Biochemist: What is the target, and where does the binder sit?

Structural biologist: It is a bacterial protein containing a DUF4440 domain. The binder, a 92-residue miniprotein, lays two helices across its strands and adjoining loops. Every structure and outcome here is computed, not measured.

Biochemist: The target sequence is: MTGDTLASTDIAATIRALEDARYAAVLAGDIDTFAALAHPELAYTHSNAEVDTLDSYLGKLRAGHYVYHRIDHPIARIAVVGDTAVVTGEMHADITAGGVRKRLANRAVAVWVREGGQWLLLAYWPTVIPGESR

The starting binder is: SEEEEEDEEDEEEEEEILRYNLYIKLAFFARIISKAAKRGDKGGPPGKEGKEARRARQKKIFEAIAEAFFETQEEILKEYKKKKKKKKKKKK

Predicted starting complex, target first:
Amino acid sequence: MTGDTLASTDIAATIRALEDARYAAVLAGDIDTFAALAHPELAYTHSNAEVDTLDSYLGKLRAGHYVYHRIDHPIARIAVVGDTAVVTGEMHADITAGGVRKRLANRAVAVWVREGGQWLLLAYWPTVIPGESR
Amino acid sequence: SEEEEEDEEDEEEEEEILRYNLYIKLAFFARIISKAAKRGDKGGPPGKEGKEARRARQKKIFEAIAEAFFETQEEILKEYKKKKKKKKKKKK
């Protein structure tokens, strides 16, 4: 077993746990935990093409604009290149956005970067799966 | 039929919207790559060898992100075509 193989497997397992943790945080309304996992330069895109900064997304969570009731986030692939990890998968959720209940069904790409020994979410980009969002 | 012609027009508009959204994603993607490359390449060796190593790593990051967006676009297109078939069957 080579060190490259072990390191890549360990990083992928770490990224899976971080993806689980960030979704669990917003599901629980644990905004401080999400903020700790996020890069200060986070670009959080929504399926309606709006883009939040870290601060604006946290503000919307604190205001109760986004409330997550259920999240399923199957991961299809994690590609690790040095201190960058690219996650491809899906995000299916029941949410309230701006007081309106919605069902999300999205393909999702997330980018994590390691800085100072810590992996941080740098970008999230969902894409609507036609005919499944309500 | 008139309804079939409206569906074909709607399909063309939806495909154009999907293509436009791809261009927006690619522009956003380029910004993400730039940020990831700067963050991940700090502290590399100086000089020509360090620049070549950073460029090679940046290319691999670009390829990984591009592959992720390409796979997403392909799956979205498959779902769009499946939705069109269902809509056509319901009209019969």

The first trial makes the binder edit E75→K. What happens?

Structural biologist: E75, on the second helix, rests against target R107. The variant ranks about the same and is not kept. Lysine still touches R107 despite their like charges, so charge seems to matter little here.

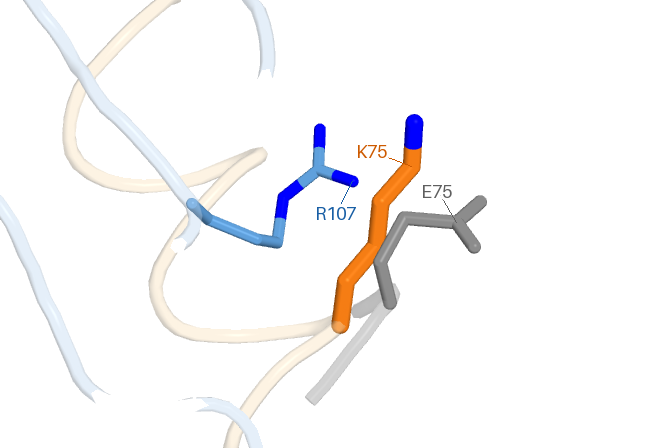
E75→K beside target R107, with the old side chain gray, the new one orange and target residues blue. Throughout, dashed lines are the polar contacts of just the one model drawn; some don't hold up in repeat predictions, and the text doesn't count them.

Biochemist: And F28→L, on the first helix?

Structural biologist: F28 covers target A43, V51 and W125. The ranking is essentially unchanged, and phenylalanine stays. Leucine retains only W125, which may be the contact that counts most.

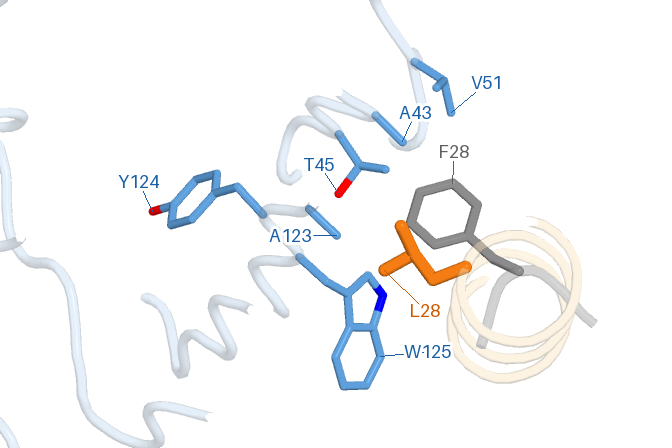
F28→L near target A43, V51 and W125.

Biochemist: What about A36→V?

Structural biologist: A36 sits against target L122. Predicted stability holds level, so the edit is dropped. Valine just grazes target V111 and L122, apparently fitting without adding much.

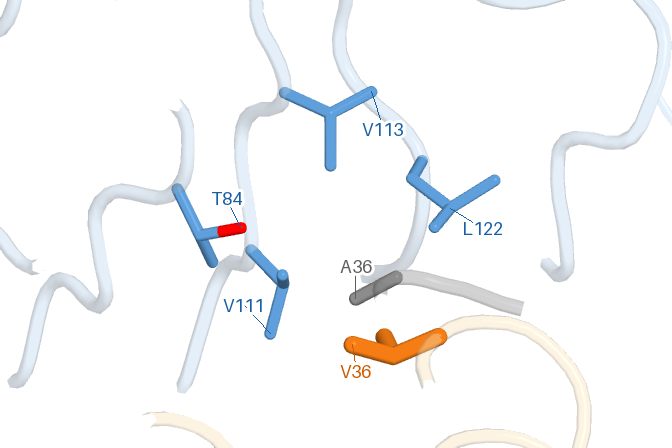
A36→V near target V111, V113 and L122.

Biochemist: Suppose F28→N, K60→Y, F69→S and E71→K come together.

Structural biologist: Both phenylalanines touch target W125, K60 meets target V81, and E71 forms a salt bridge with target R77. The set ranks lower, and the binder cannot be placed reliably. Losing two aromatic rings or reversing a paired charge could each be responsible.

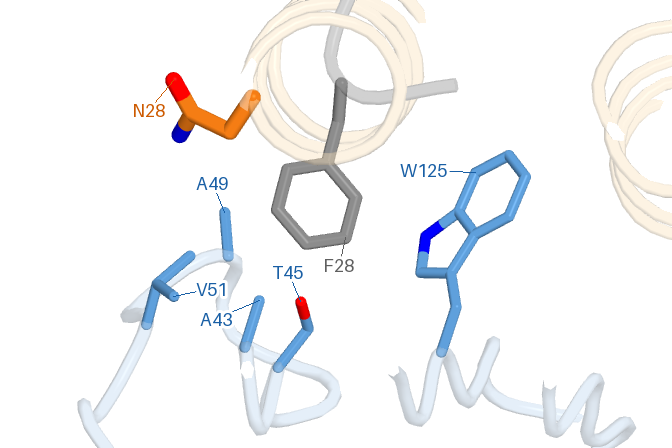
F28→N near target A43, V51 and W125.

Biochemist: How do A68→T and I76→M fare?

Structural biologist: A68 lies on target V109, while I76 nestles among target R107, T127, I129 and P130. The pair is predicted to destabilize the complex. The resulting geometry is uncertain, but threonine may crowd a snug spot, or flexible methionine may fit less well than isoleucine.

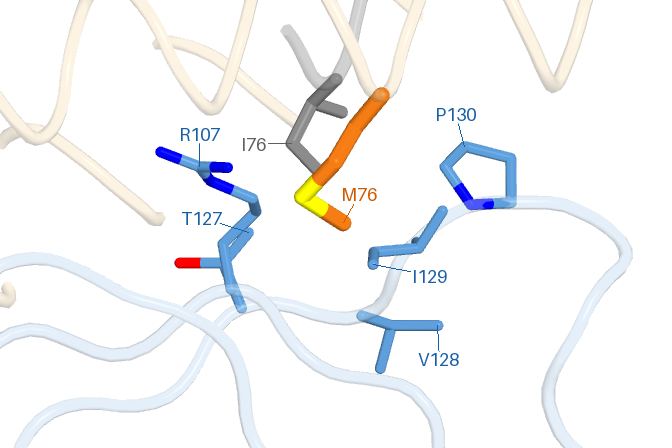
I76→M, laid onto the earlier pose, among target R107, T127, I129 and P130.

Biochemist: And I65→P?

Structural biologist: I65 contacts target V86 and V111. This variant ranks far lower, with no dependable placement. Proline lacks a backbone amide hydrogen and probably disrupts the second helix where it crosses those valines.

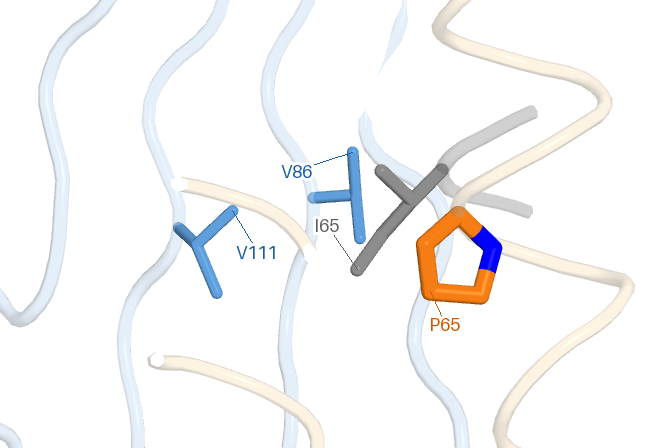
I65→P, laid onto the earlier pose, beside target V86 and V111.

Biochemist: What of I61→D with A68→L?

Structural biologist: I61 leans on target V81 and T84, and A68 on target V109. The design ranks lower, and its contacts are unresolved. A charge against valine could be costly, as could extra bulk at binder position 68.

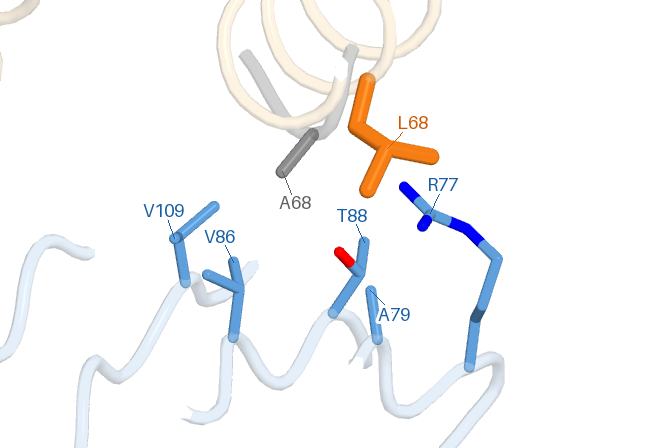
A68→L, laid onto the earlier pose, near target V86, T88 and V109.

Biochemist: What does Y80→M do?

Structural biologist: Y80 touches P130 in a target loop. The edit is predicted to stabilize the complex, and this variant replaces the start as the best design so far. Methionine keeps P130, and binder F29 gains target V111, although some contacts disappear, including the salt bridge from binder R39 to target E41. The contacts alone do not explain the gain.

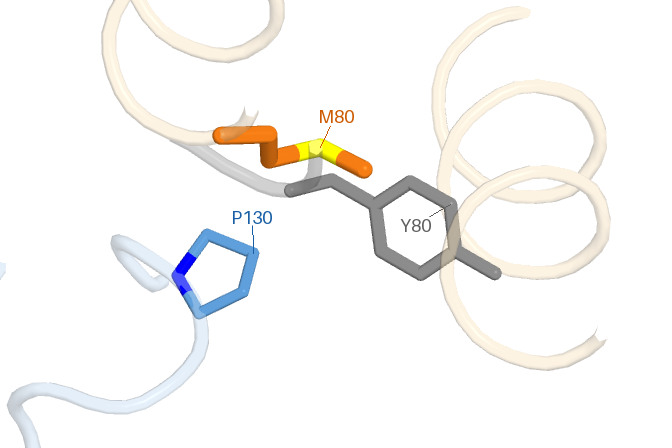
Y80→M beside target P130.

Biochemist: On that background, what about E71→A?

Structural biologist: E71 pairs with target R77. Alanine ranks lower and leaves the binding mode uncertain. Since this is a lone edit, it suggests that the salt bridge helps position the second helix.

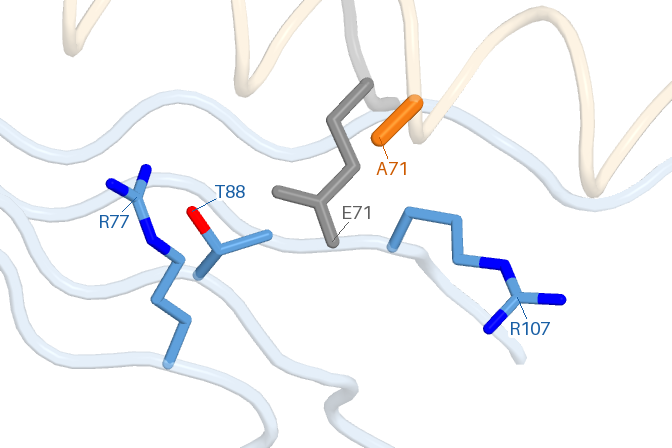
E71→A near target R77, T88 and R107.

Biochemist: And K35→Y with E79→F?

Structural biologist: K35 forms a salt bridge with target E41, while E79 sits near the like charge of target E132. Together the edits are predicted to destabilize the complex. Tyrosine only brushes target H39, and phenylalanine meets target P130. The binder shifts, and its K25 loses a hydrogen bond to target T127. The lost interactions may outweigh any relief from repulsion.

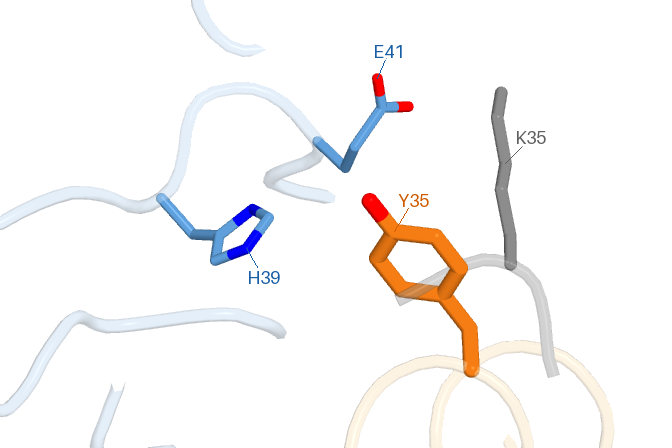
K35→Y beside target H39 and E41.

Biochemist: How about F28→L, I32→F, I76→W and M80→F?

Structural biologist: F28 touches target V51 and W125, and I32 target A43 and L122. I76 lies between target R107 and the P130 loop, which M80 also meets. The combination ranks far lower, with no trustworthy arrangement. F28→L was neutral earlier, so crowding by the three new rings is a plausible cause.

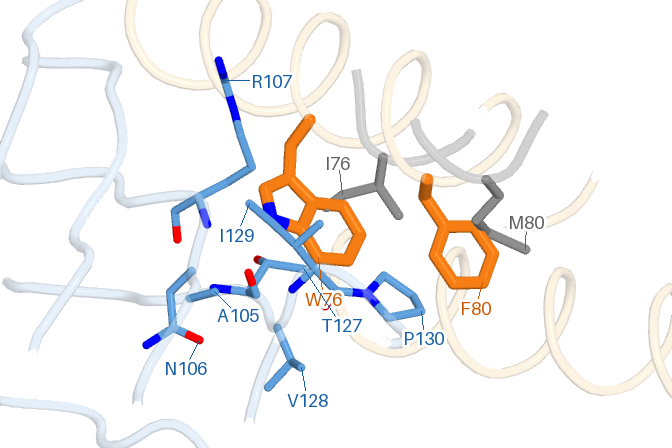
I76→W and M80→F, laid onto the earlier pose, near target R107, T127 and P130.

Biochemist: What comes of K25→G and G40→R?

Structural biologist: K25 lies along target W125 and hydrogen-bonds to target T127, while G40 has no consistent partner. The pair ranks far higher, and both edits are carried forward. R40 makes a salt bridge with target D83 and hydrogen bonds to target T84 and the backbones of D83 and R114. G25 hardly reaches W125, but binder N21 now engages that ring and the backbone of target P126. Arginine may supply an anchor while glycine makes room, though their shares cannot be separated.

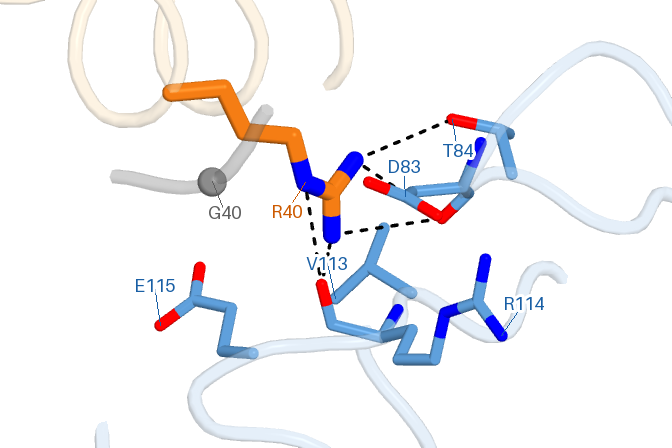
G40→R, with the old binder laid onto the new pose, near target D83, T84 and R114.

Biochemist: Then what does R40→D do?

Structural biologist: R40 holds that network around target D83. The swap is predicted to destabilize the complex. Aspartate loses those bonds and sits near target E115, so this acidic patch seems to prefer a long, positive hydrogen-bond donor.

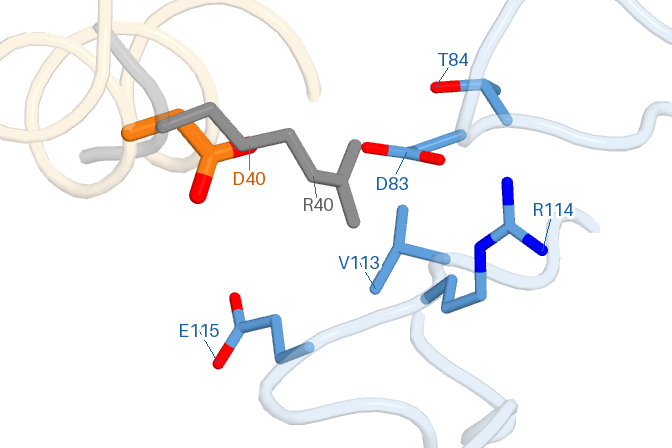
R40→D near target D83, R114 and E115.

Biochemist: And I33→V?

Structural biologist: I33 skims target T84 and V111. The result is effectively a tie, so isoleucine remains. Valine settles on V111, and binder F28 and F29 gain contacts while binder N21 loses some, perhaps an even trade.

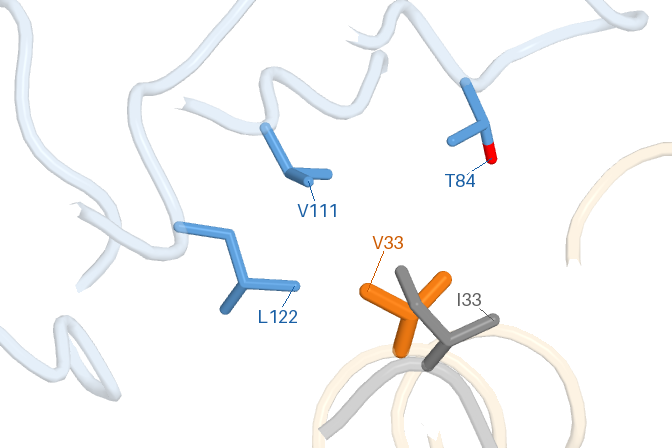
I33→V near target T84, V111 and L122.

Biochemist: What about I32→T, R40→E, F69→M and E79→N?

Structural biologist: On the target, I32 touches L122 and A123, R40 pairs with D83, F69 covers V109 and W125, and E79 lies near E132. This set is predicted to destabilize the complex greatly. T32 keeps only L122, M69 keeps only W125, and N79 grazes target I129. E40 faces the like charge of target E115, echoing the aspartate trial, though thinner hydrophobic packing may also contribute.

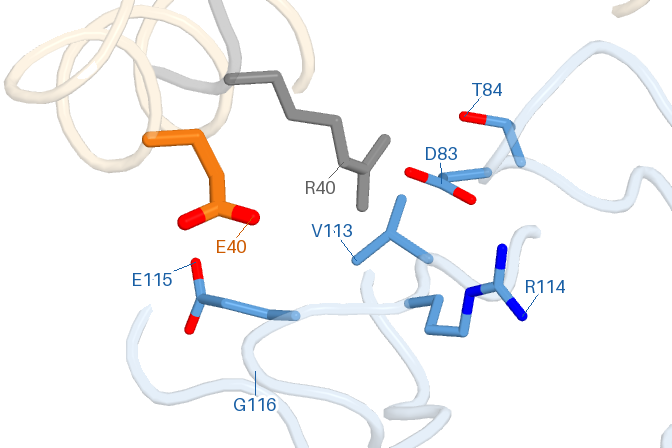
R40→E near target D83, R114 and E115.

Biochemist: And F28→M, A36→E, R39→F and R40→M?

Structural biologist: F28 sits on target A43, A123 and W125, and A36 lightly meets target L122. R39 pairs with target E41 and E115, and R40 with target D83. The variant ranks far lower, and its position is unclear. Removing both arginines while adding an acid probably suits this acidic region poorly.

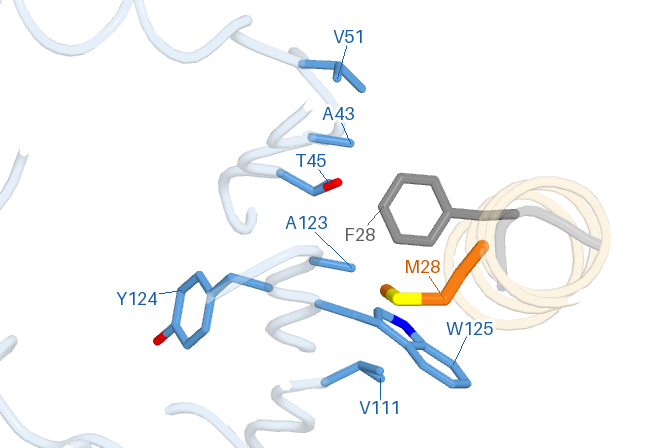
F28→M near target A43, A123 and W125.

Biochemist: How do F29→Y and R39→Y compare?

Structural biologist: F29 lies among target V109, V111, A123 and W125, while R39 adds a hydrogen bond with target H39 to its salt bridges. The design ranks far lower. Y29 has no lasting contact, and Y39 trades the salt bridges for packing against target V113 and E115 and a bond to the backbone of target R114. A hydroxyl may be unwelcome in the nonpolar patch, but the lost charge could matter too.

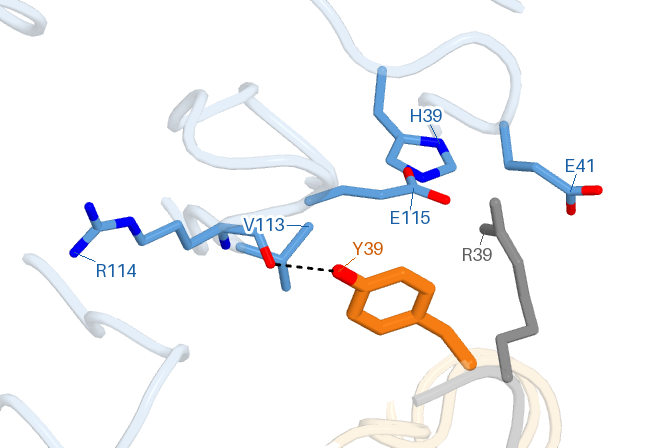
R39→Y near target H39, E41, V113 and E115.

Biochemist: What happens with I65→M and M80→S?

Structural biologist: I65 rests on target V86, and M80 on target P130. The pair ranks lower. M65 still reaches V86, whereas serine makes no regular contact, so uncovering P130 is one possible cause. Binder N21 also loses its hold on target W125.

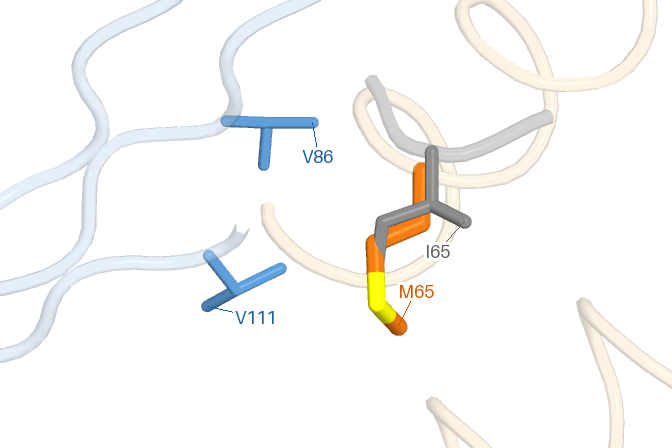
I65→M beside target V86 and V111.

Biochemist: And L26→Y, A36→V, R57→N and I61→V?

Structural biologist: L26 has no stable partner, A36 and R57 brush target L122 and V81 respectively, and I61 contacts target V81 and T84. The set is predicted to stabilize the complex, and all four edits are kept. V36 now meets target V113, V61 keeps both partners, N57 skims target V81 and G82, and Y26 stays unengaged. Binder F28 gains target V51, and binder F29 gains target A110 and Y124, while binder N21 loses some contacts. The helices may seat better, but no single edit earns the credit, and A36→V alone was neutral earlier.

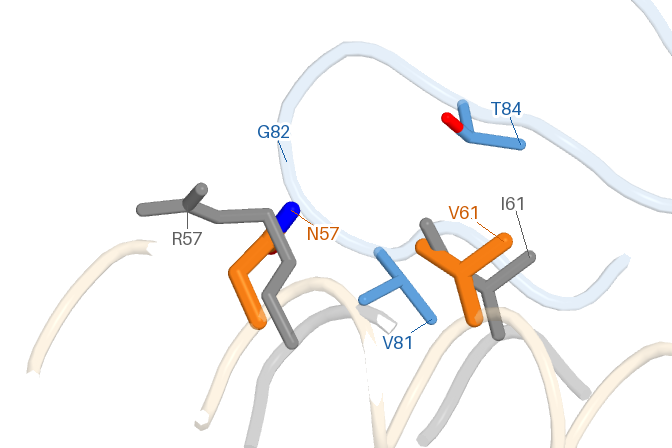
I61→V and R57→N near target V81, G82 and T84.

Biochemist: Which design is best overall?

Structural biologist: That one, which ranks far higher than the start and has a confidently predicted interface. It carries K25→G, L26→Y, A36→V, G40→R, R57→N, I61→V and Y80→M.

Its sequence is: SEEEEEDEEDEEEEEEILRYNLYIGYAFFARIISKVAKRRDKGGPPGKEGKEARRANQKKVFEAIAEAFFETQEEILKEMKKKKKKKKKKKK

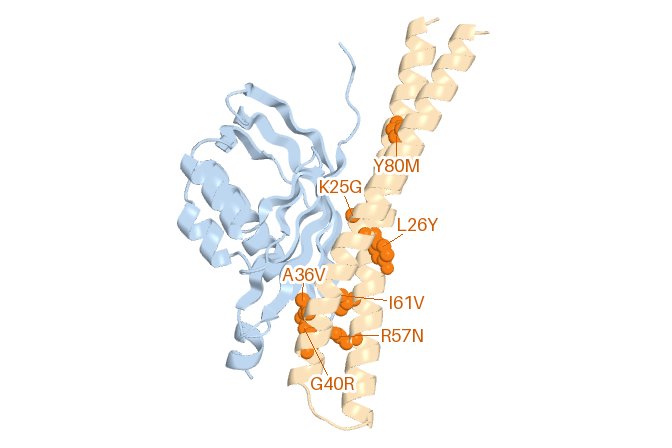
The final complex, with the target pale blue, the binder pale orange and side chains that differ from the start as orange spheres.

Biochemist: So what does this target want from a binder?

Structural biologist: The predictions favor a hydrophobic center with matched charges around it. Binder F28, F29 and F69 gather around target W125 and nearby valines, with leucine tolerated at 28. Binder I32, V36, V61 and a small A68 extend that surface, while I76 and M80 cover target P130. At the edges, the models favor binder R39 and R40 facing target E41, E115 and D83, and binder E71 facing target R77. Glycine at binder position 25 may help N21 hydrogen-bond to target W125 and T127.

Single edits argue against proline at binder position 65, aspartate at 40 and removing the acid at 71. Less certainly, because the edits came in groups, the predictions disfavor polar replacements for the central phenylalanines, larger residues at 68, bulky rings at 32 and 76, serine at 80, and giving up the positive charge at 35 or 39.